The target is a protein annotated as an ATPase from the Cyanobacteriota/Melainabacteria group, possibly a single domain of it. Its sequence is: MKIVIPSAEGKLCGHFGHCEYFTFVDANPETKEILNIEKRIPEEGISCQSANWIASQGANVVLAGGMGGRPMAIFAQNGVKIVAGCPELEIEDVVSQFLNSTLETGENACGGEHHHCHGHHHGEHHCHG

The binder is a helical minibinder of 74 residues, which starts as: PRRRRERRLRIIRRFIEQFIEMIEYIRETTGGNKEVMRKAIEQYKEYVENQVKNEEVLREILALIEELKEKLLQ

The two are predicted to dock like this:
């Protein structure tokens, strides 16, 4: 299983398109073991359009704070699952909690890249790199 | 008390707005391909089922998505 987490400073970053890098985790969901951890940055830079690149890397699930409908559409078309409302925990902690089904998420999953869940126009057309 | 209802309504609205944004993007990028839209709607329902723990809120979101699905796929 390949898990992808928008990240900054070793923690889950709540801003999908404004994180510092993406963490790619290979894990065994039956044994709950983390097999590999790798940091990657798309050559084109990080934006809401990074969803296409993440899918091309073989991601199975994304653990995120907030995400707009456009990245969701891309992930849906590519069969990538989304767990939103994730707390800004250390990467190994959030992944371990996900694998053990103990991860607590907020019901306030954000629309929009800006992740404040304020309910404005969710930056749908205005996601830039 | 009243703040709880307002919070529930705000949560429902955020999910529905996210859903609409997703579908509009699919319409724009695929020329309104109904098979792509149908699959995305089913995946979004699964997403909501995993995200929303309050059963009343969940039922309301899913009911609204179903109504929108009927109008979108006509």
């Amino acid at each position: 299983m390949k898990i992808v987490i928008p990240s900054a400073e070793g923690k889950l970053c709540g801003h999908f398109g404004h994180c510092e890098y993406f963490t790619f985790v290979d894990a065994n969901p039956e044994t709950k073991e983390i097999l590999n951890i790798e940091k990657r940055i798309p050559e084109e830079g990080i934006s809401c359009q990074s969803a296409n690149w993440i899918a091309s890397q073989g991601a199975n699930v994304v653990l995120a704070g907030g995400m707009g409908g456009r990245p969701m559409a891309i992930f849906a078309q590519n069969g990538v699952k989304i767990v939103a409302g994730c707390p800004e925990l250390e990467i190994e902690d959030v992944v371990s909690q996900f694998l053990n089904s103990t991860l607590e998420t907020g019901e306030n999953a954000c629309g929009g890249e800006h992740h404040h869940c304020h309910g404005h126009h969710h930056g749908e057309h205005h996601c830039h790199g | 008390p009243r703040r709880r209802r307002e919070r529930r309504l705000r949560i429902i609205r955020r999910f529905i707005e996210q859903f609409i944004e997703m579908i509009e993007y699919i319409r724009e990028t695929t020329g309104g391909n109904k098979e792509v839209m149908r699959k995305a709607i089913e995946q979004y329902k699964e997403y909501v089922e995993n995200q929303v723990k309050n059963e009343e809120v969940l039922r309301e979101i899913l009911a609204l998505i179903e109504e929108l699905k009927e109008k979108l796929l006509q």

The site spans a target helix bearing G69, R70, M72, A73, A76 and Q77, a strand from K81 to A84, and a loop from T105 to N108. The binder's first two helices lie against it. All structures and effects on binding are computed from modelled interfaces, and none is measured. Each variant is compared with its parent, the best design up to that point.

Adding Q43V and E49R to the binder should make binding much tighter. On the second helix, V43 rests against target A76 as the glutamine did, while position 49 makes no lasting contact either way. A compact nonpolar side chain plausibly suits the alanine better, though neither replacement is tested alone. Both are carried forward.

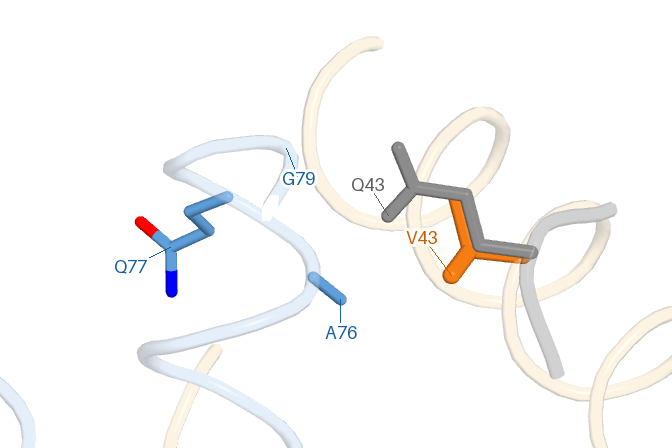
Q43V beside target A76, Q77 and G79, with the old side chain in gray, the new one in orange and the target's residues in blue. These views use one predicted model apiece and draw its polar contacts as dashes; the text goes by what most predictions agree on, which may be fewer bonds.

With T29D and K39R, the prediction is that binding deteriorates. D29, on the first helix, only grazes target Q77, and neither lysine nor arginine at 39 holds a contact. The contacts leave the loss unexplained, and the parent stays.

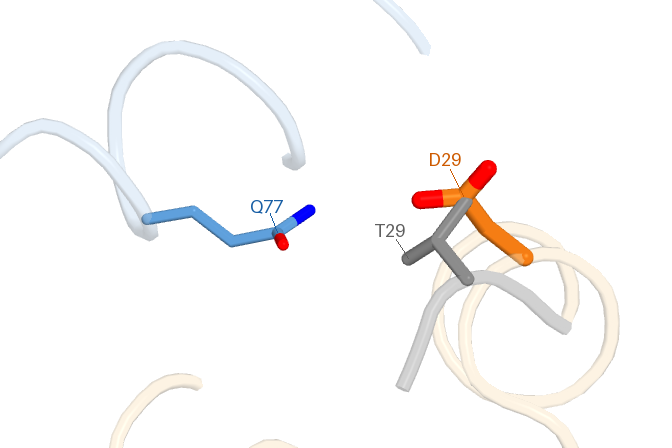
T29D with target Q77.

Given M22V and T29D, the model expects improved binding. V22 keeps target G69 and A73 but gives up M72, and the binder shifts. This time D29 forms a salt bridge with target R70 and a hydrogen bond to Q77, while the binder's Q18 and E21 lose backbone hydrogen bonds to target M67 and G69, respectively. The shorter residue at 22 may let the helix settle where the aspartate can reach its partners. This variant becomes the parent.

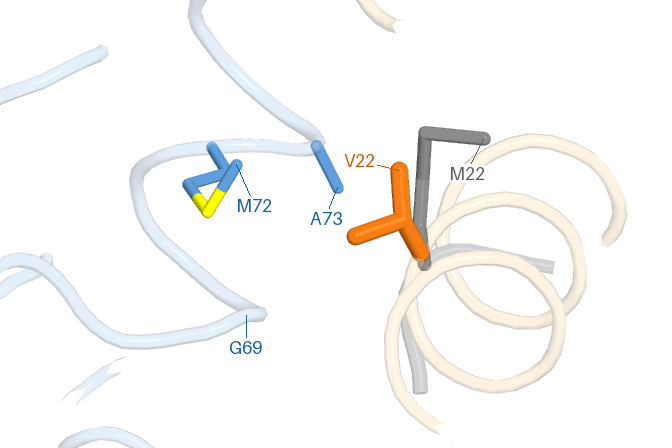
M22V with target G69, M72 and A73.

Set against that parent, the variant with I26E and D29P is predicted to bind far more weakly. E26 hydrogen-bonds to target Q77 but loses the isoleucine's contact with A73, P29 abandons both R70 and Q77, and the binder moves. Lost nonpolar contact, the missing salt bridge and proline's disruption of the helix could all contribute.

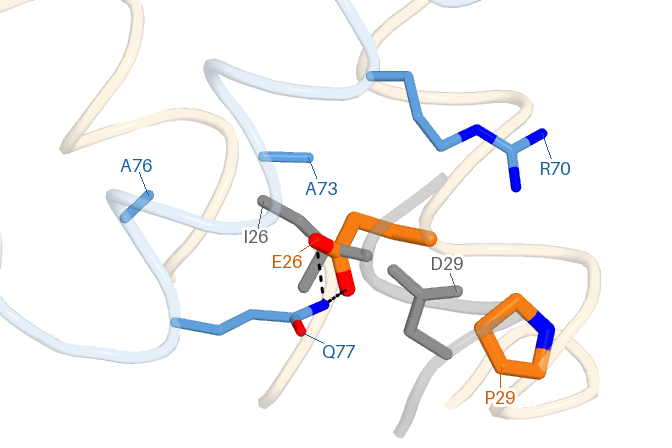
I26E and D29P with target R70, A73, A76 and Q77.

V22M with Y25D is likely a setback. The binder's Y25 lies across target G69, R70 and A73 and hydrogen-bonds to H116. D25 trades this for a salt bridge to R70 and a hydrogen bond to H114, while M22 keeps A73 but loses G69. The new polar contacts apparently do not repay the lost coverage of the target helix.

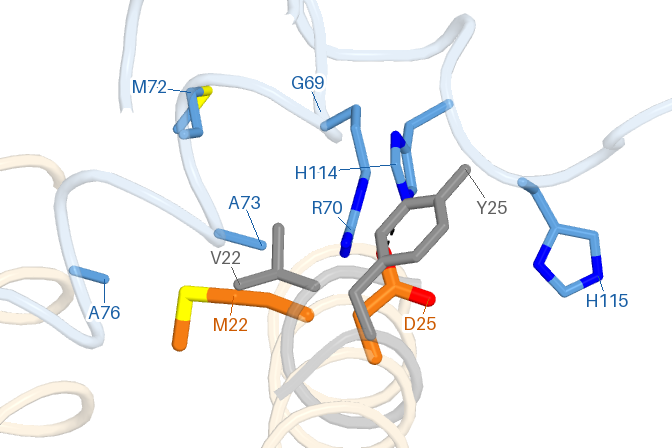
Y25D and V22M with target G69, R70, M72, A73, A76, H114 and H115.

Introducing D29K and E46L should make binding much weaker. L46 gains contact with target K81, but K29 loses the salt bridge and hydrogen bond and merely brushes Q77. The binder's first helix also loses contacts with target G69 and A73. A positive charge near target R70 is a plausible cause.

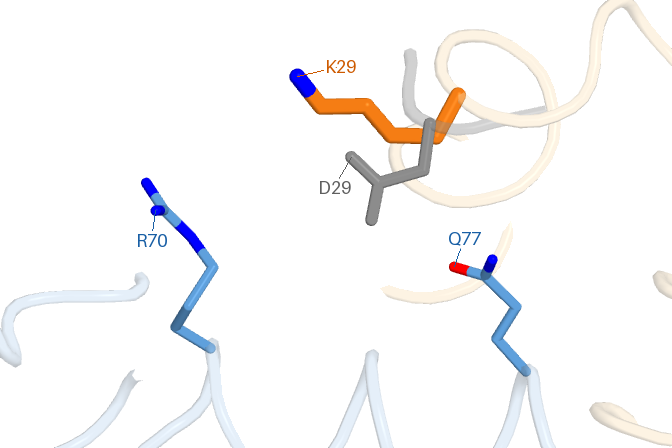
D29K with target R70 and Q77.

For Y25D with K69A, the computed result is that binding worsens. The binder's position 69, on its third helix, has no stable contact before or after. D25 again pairs with target R70 but leaves G69, A73 and H116, suggesting that charge cannot substitute for the ring's broad surface.

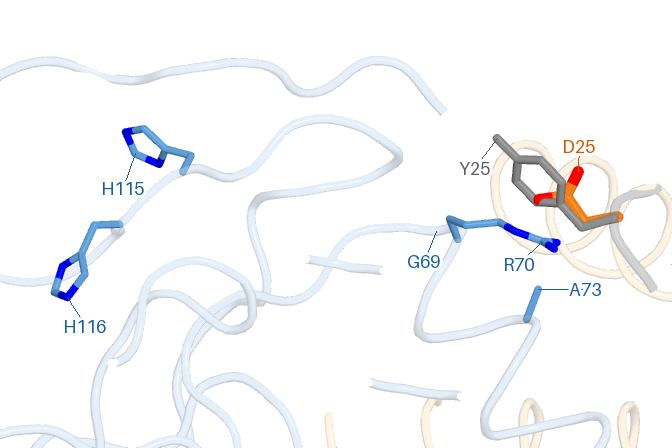
Y25D with target G69, R70, A73, H115 and H116.

Given Q18L and I26M, the model expects essentially unaltered binding. L18 keeps the glutamine's contacts with target M72 and G111 without its hydrogen bond to the G111 backbone, and M26 meets A73 and Q77 as isoleucine does. Both positions seem to accept other nonpolar side chains, but the parent is retained.

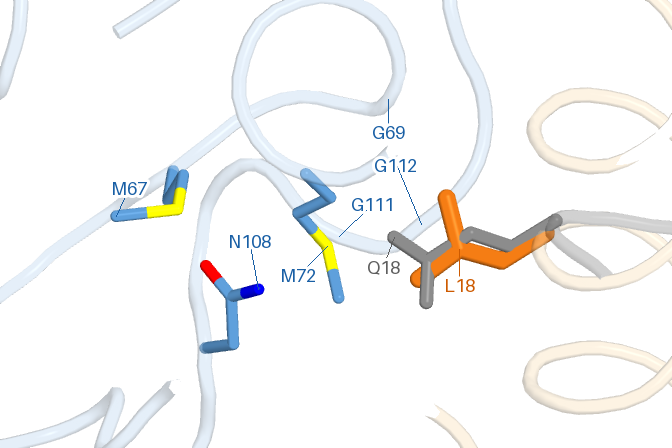
Q18L with target M67, G69, M72, N108, G111 and G112.

The variant with Y25F and V36I is predicted to bind about as well as the parent. F25 still covers target G69, R70 and A73, and I36 touches Q77 as valine does. The hydrogen bond to target H116 disappears, which implies that the ring matters more than its hydroxyl. Neither replacement is kept.

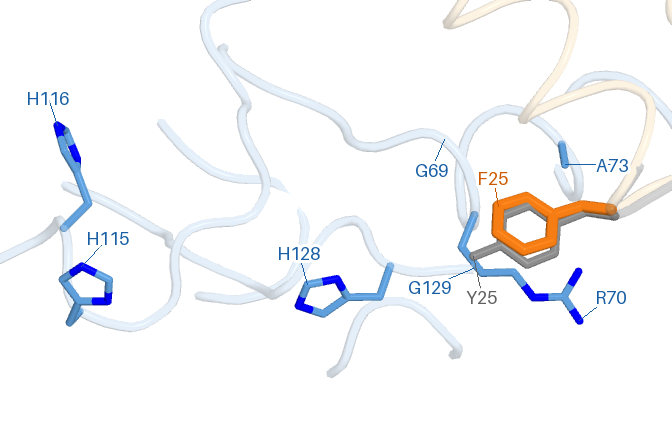
Y25F with target G69, R70, A73, H115, H116, H128 and G129.

V22M with A40H is likely a large step backward. M22 retains target G69 and A73, but H40 only skims A76 and Q77, whereas alanine sits snugly against A76. The binder shifts, recovering the starting design's backbone hydrogen bonds from Q18 and E21 but losing D29's salt bridge to target R70. Extra bulk at either position may force this rearrangement.

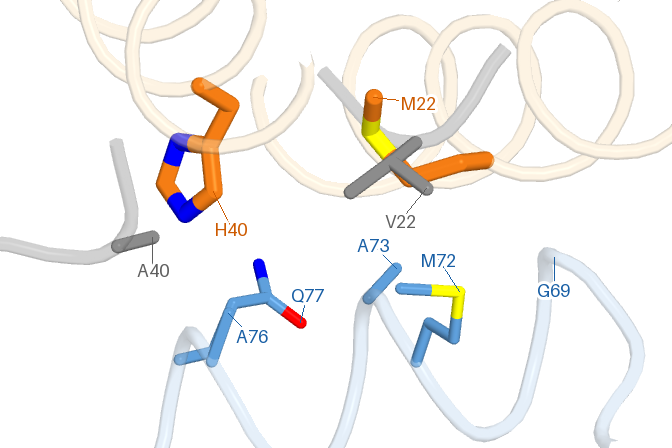
V22M and A40H with target G69, M72, A73, A76 and Q77.

Adding D29E and I65V should weaken binding. The binder's position 65 makes no lasting contact in either form. E29 preserves the negative charge, yet loses the salt bridge to target R70 and the hydrogen bond to Q77, and the binder's V22 and Y25 leave target G69. Side-chain length appears to matter here as well as charge.

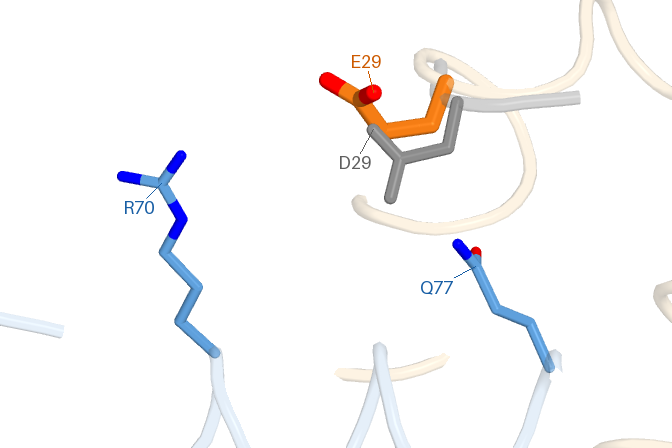
D29E with target R70 and Q77.

With R14M and E17P, binding is predicted to decline. M14 contacts target E107 more closely than the arginine does, and position 17 remains unengaged, but the binder's Q51 loses hydrogen bonds to the backbone of target A84 and N108. A proline within the first helix, or removal of a positive charge near E107, could be responsible.

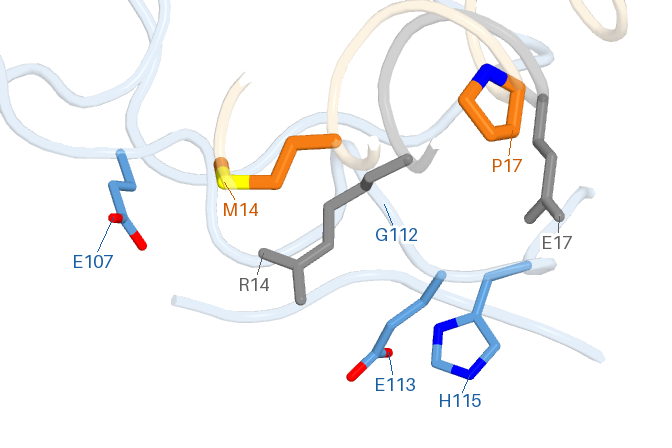
R14M and E17P with target E107, G112, E113 and H115.

Given Y25D and V57A, the model expects diminished binding. Position 57, on the binder's third helix, has no stable target contact with either residue. D25 forms no salt bridge here and only grazes target R70 and A73, so little replaces the ring.

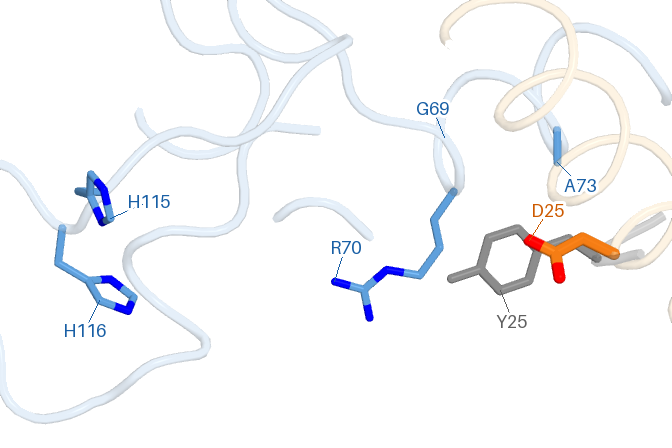
Y25D with target G69, R70, A73, H115 and H116.

Compared with the parent, the variant with T30Y and N50H is a weaker binder in the model. Y30 makes fuller contact with target Q77 than threonine does, and H50 adds V83 while keeping the backbone hydrogen bond to T105. However, the binder's V22 loses target G69 and D29 no longer nestles against Q77, so the larger residues may displace existing contacts.

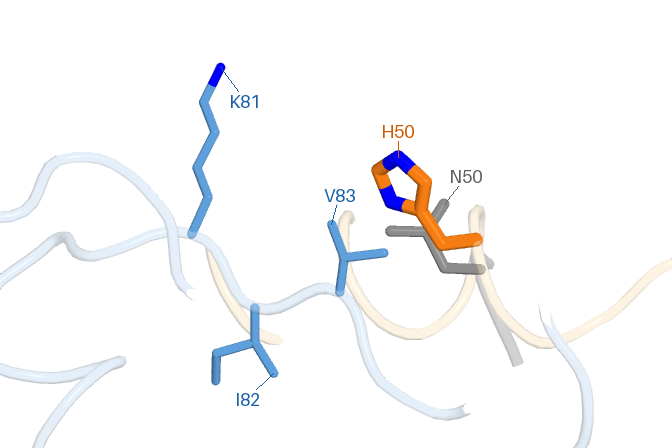
N50H with target K81, I82 and V83.

Y25L with T30P is likely a loss. L25 reaches target R70 and A73 but not G69 or H116, and P30 loses threonine's faint contact with Q77. The binder's D29 also loses its salt bridge, perhaps because the neighbouring proline distorts the helix, so the leucine cannot be judged alone.

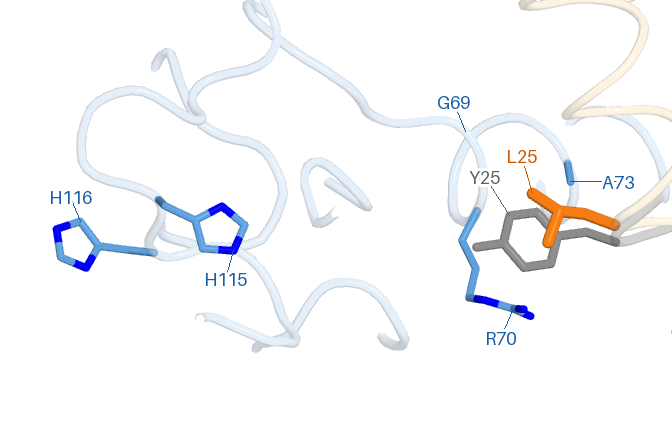
Y25L with target G69, R70, A73, H115 and H116.

Introducing Y47N and Q51A should make binding far weaker. In the parent, Y47 lies against target M72, I82 and A84 and hydrogen-bonds to N108, while Q51 bonds to the backbone of A84, G106 and N108. The variant cannot be placed on the target with confidence, so its contacts are unknown. Together, the original residues probably anchor the second helix.

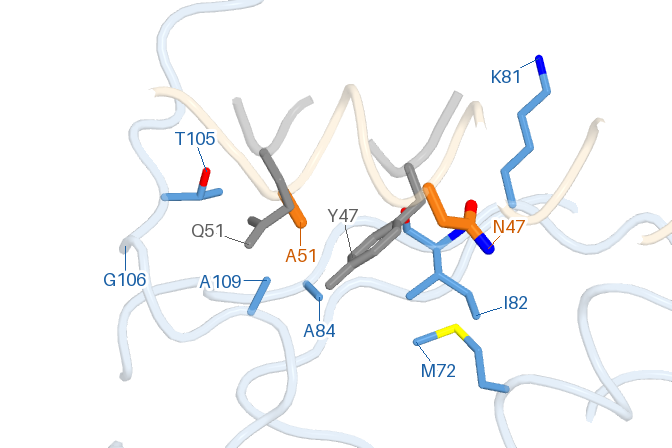
Y47N and Q51A with target M72, K81, I82, A84, T105, G106 and A109.

For Y25D with V36I, the prediction is that binding suffers. I36 keeps target Q77, whereas D25 makes only glancing contact with R70 and A73, and the binder's V22 loses target G69. Because V36I was tolerated alongside Y25F, loss of the ring is the likelier cause.

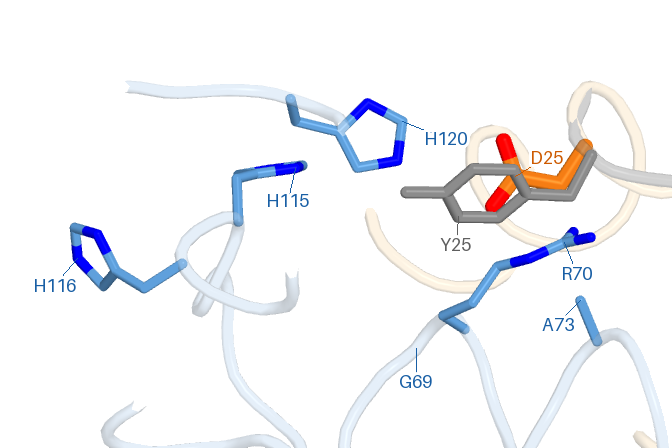
Y25D with target G69, R70, A73, H115, H116 and H120.

Given I23M and I26V, the model expects improved binding. V26 keeps the isoleucine's contacts with target A73 and Q77, position 23 remains out of steady contact, and the binder's K39 gains target G79. The smaller valine may fit more closely, but the contacts do not establish which replacement helps. Both are kept.

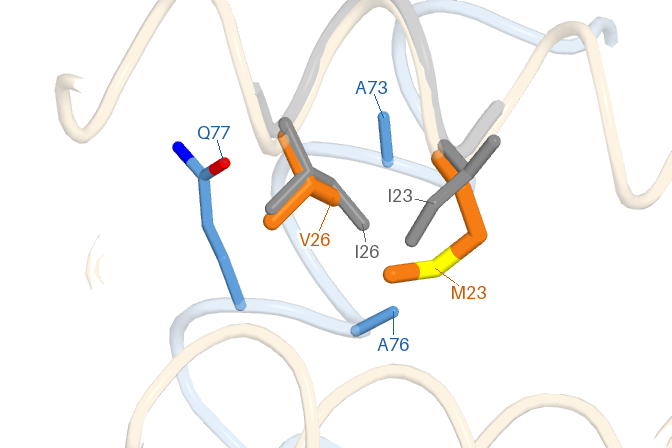
I26V and I23M with target A73, A76 and Q77.

This variant is the best overall, with a confidently modelled interface and predicted binding far better than at the start. It carries M22V, I23M, I26V, T29D, Q43V and E49R, and its sequence is: PRRRRERRLRIIRRFIEQFIEVMEYVREDTGGNKEVMRKAIEVYKEYVRNQVKNEEVLREILALIEELKEKLLQ

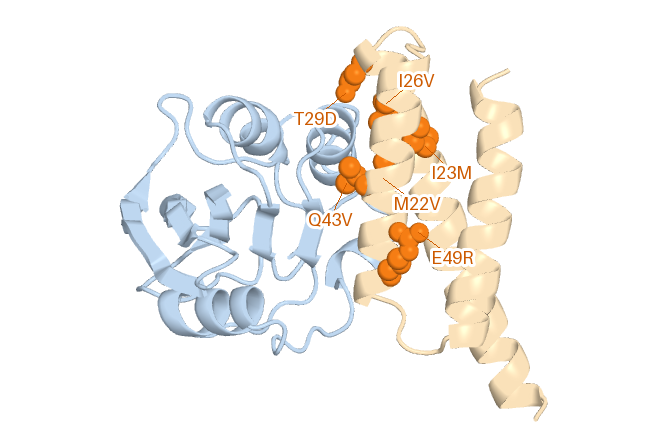
The final complex, with the target in pale blue, the binder in pale orange and the side chains that differ from the start as orange spheres.

The predictions favor compact nonpolar side chains against the small residues of the target helix: binder V22 on G69 and A73, V26 on A73 and Q77, and A40 and V43 on A76. Binder position 25 favors an aromatic ring, tyrosine or phenylalanine, across target G69, R70 and A73. Position 29 favors aspartate, which pairs with target R70 and Q77 in designs carrying V22. On the second helix, the predictions favor keeping Y47 against target M72, I82 and A84, together with Q51 and its hydrogen bonds to the target backbone. Binder R14 forms a salt bridge with target E107 in the final model, while positions 18 and 36 appear to tolerate similarly sized nonpolar residues.

The models argue against aspartate at binder position 25, a charge at 26, lysine or the longer glutamate at 29, added bulk at 22 and 40, and proline in the first helix. Since every variant combines replacements, these preferences are inferences, best supported where the same replacement gives the same outcome with different partners.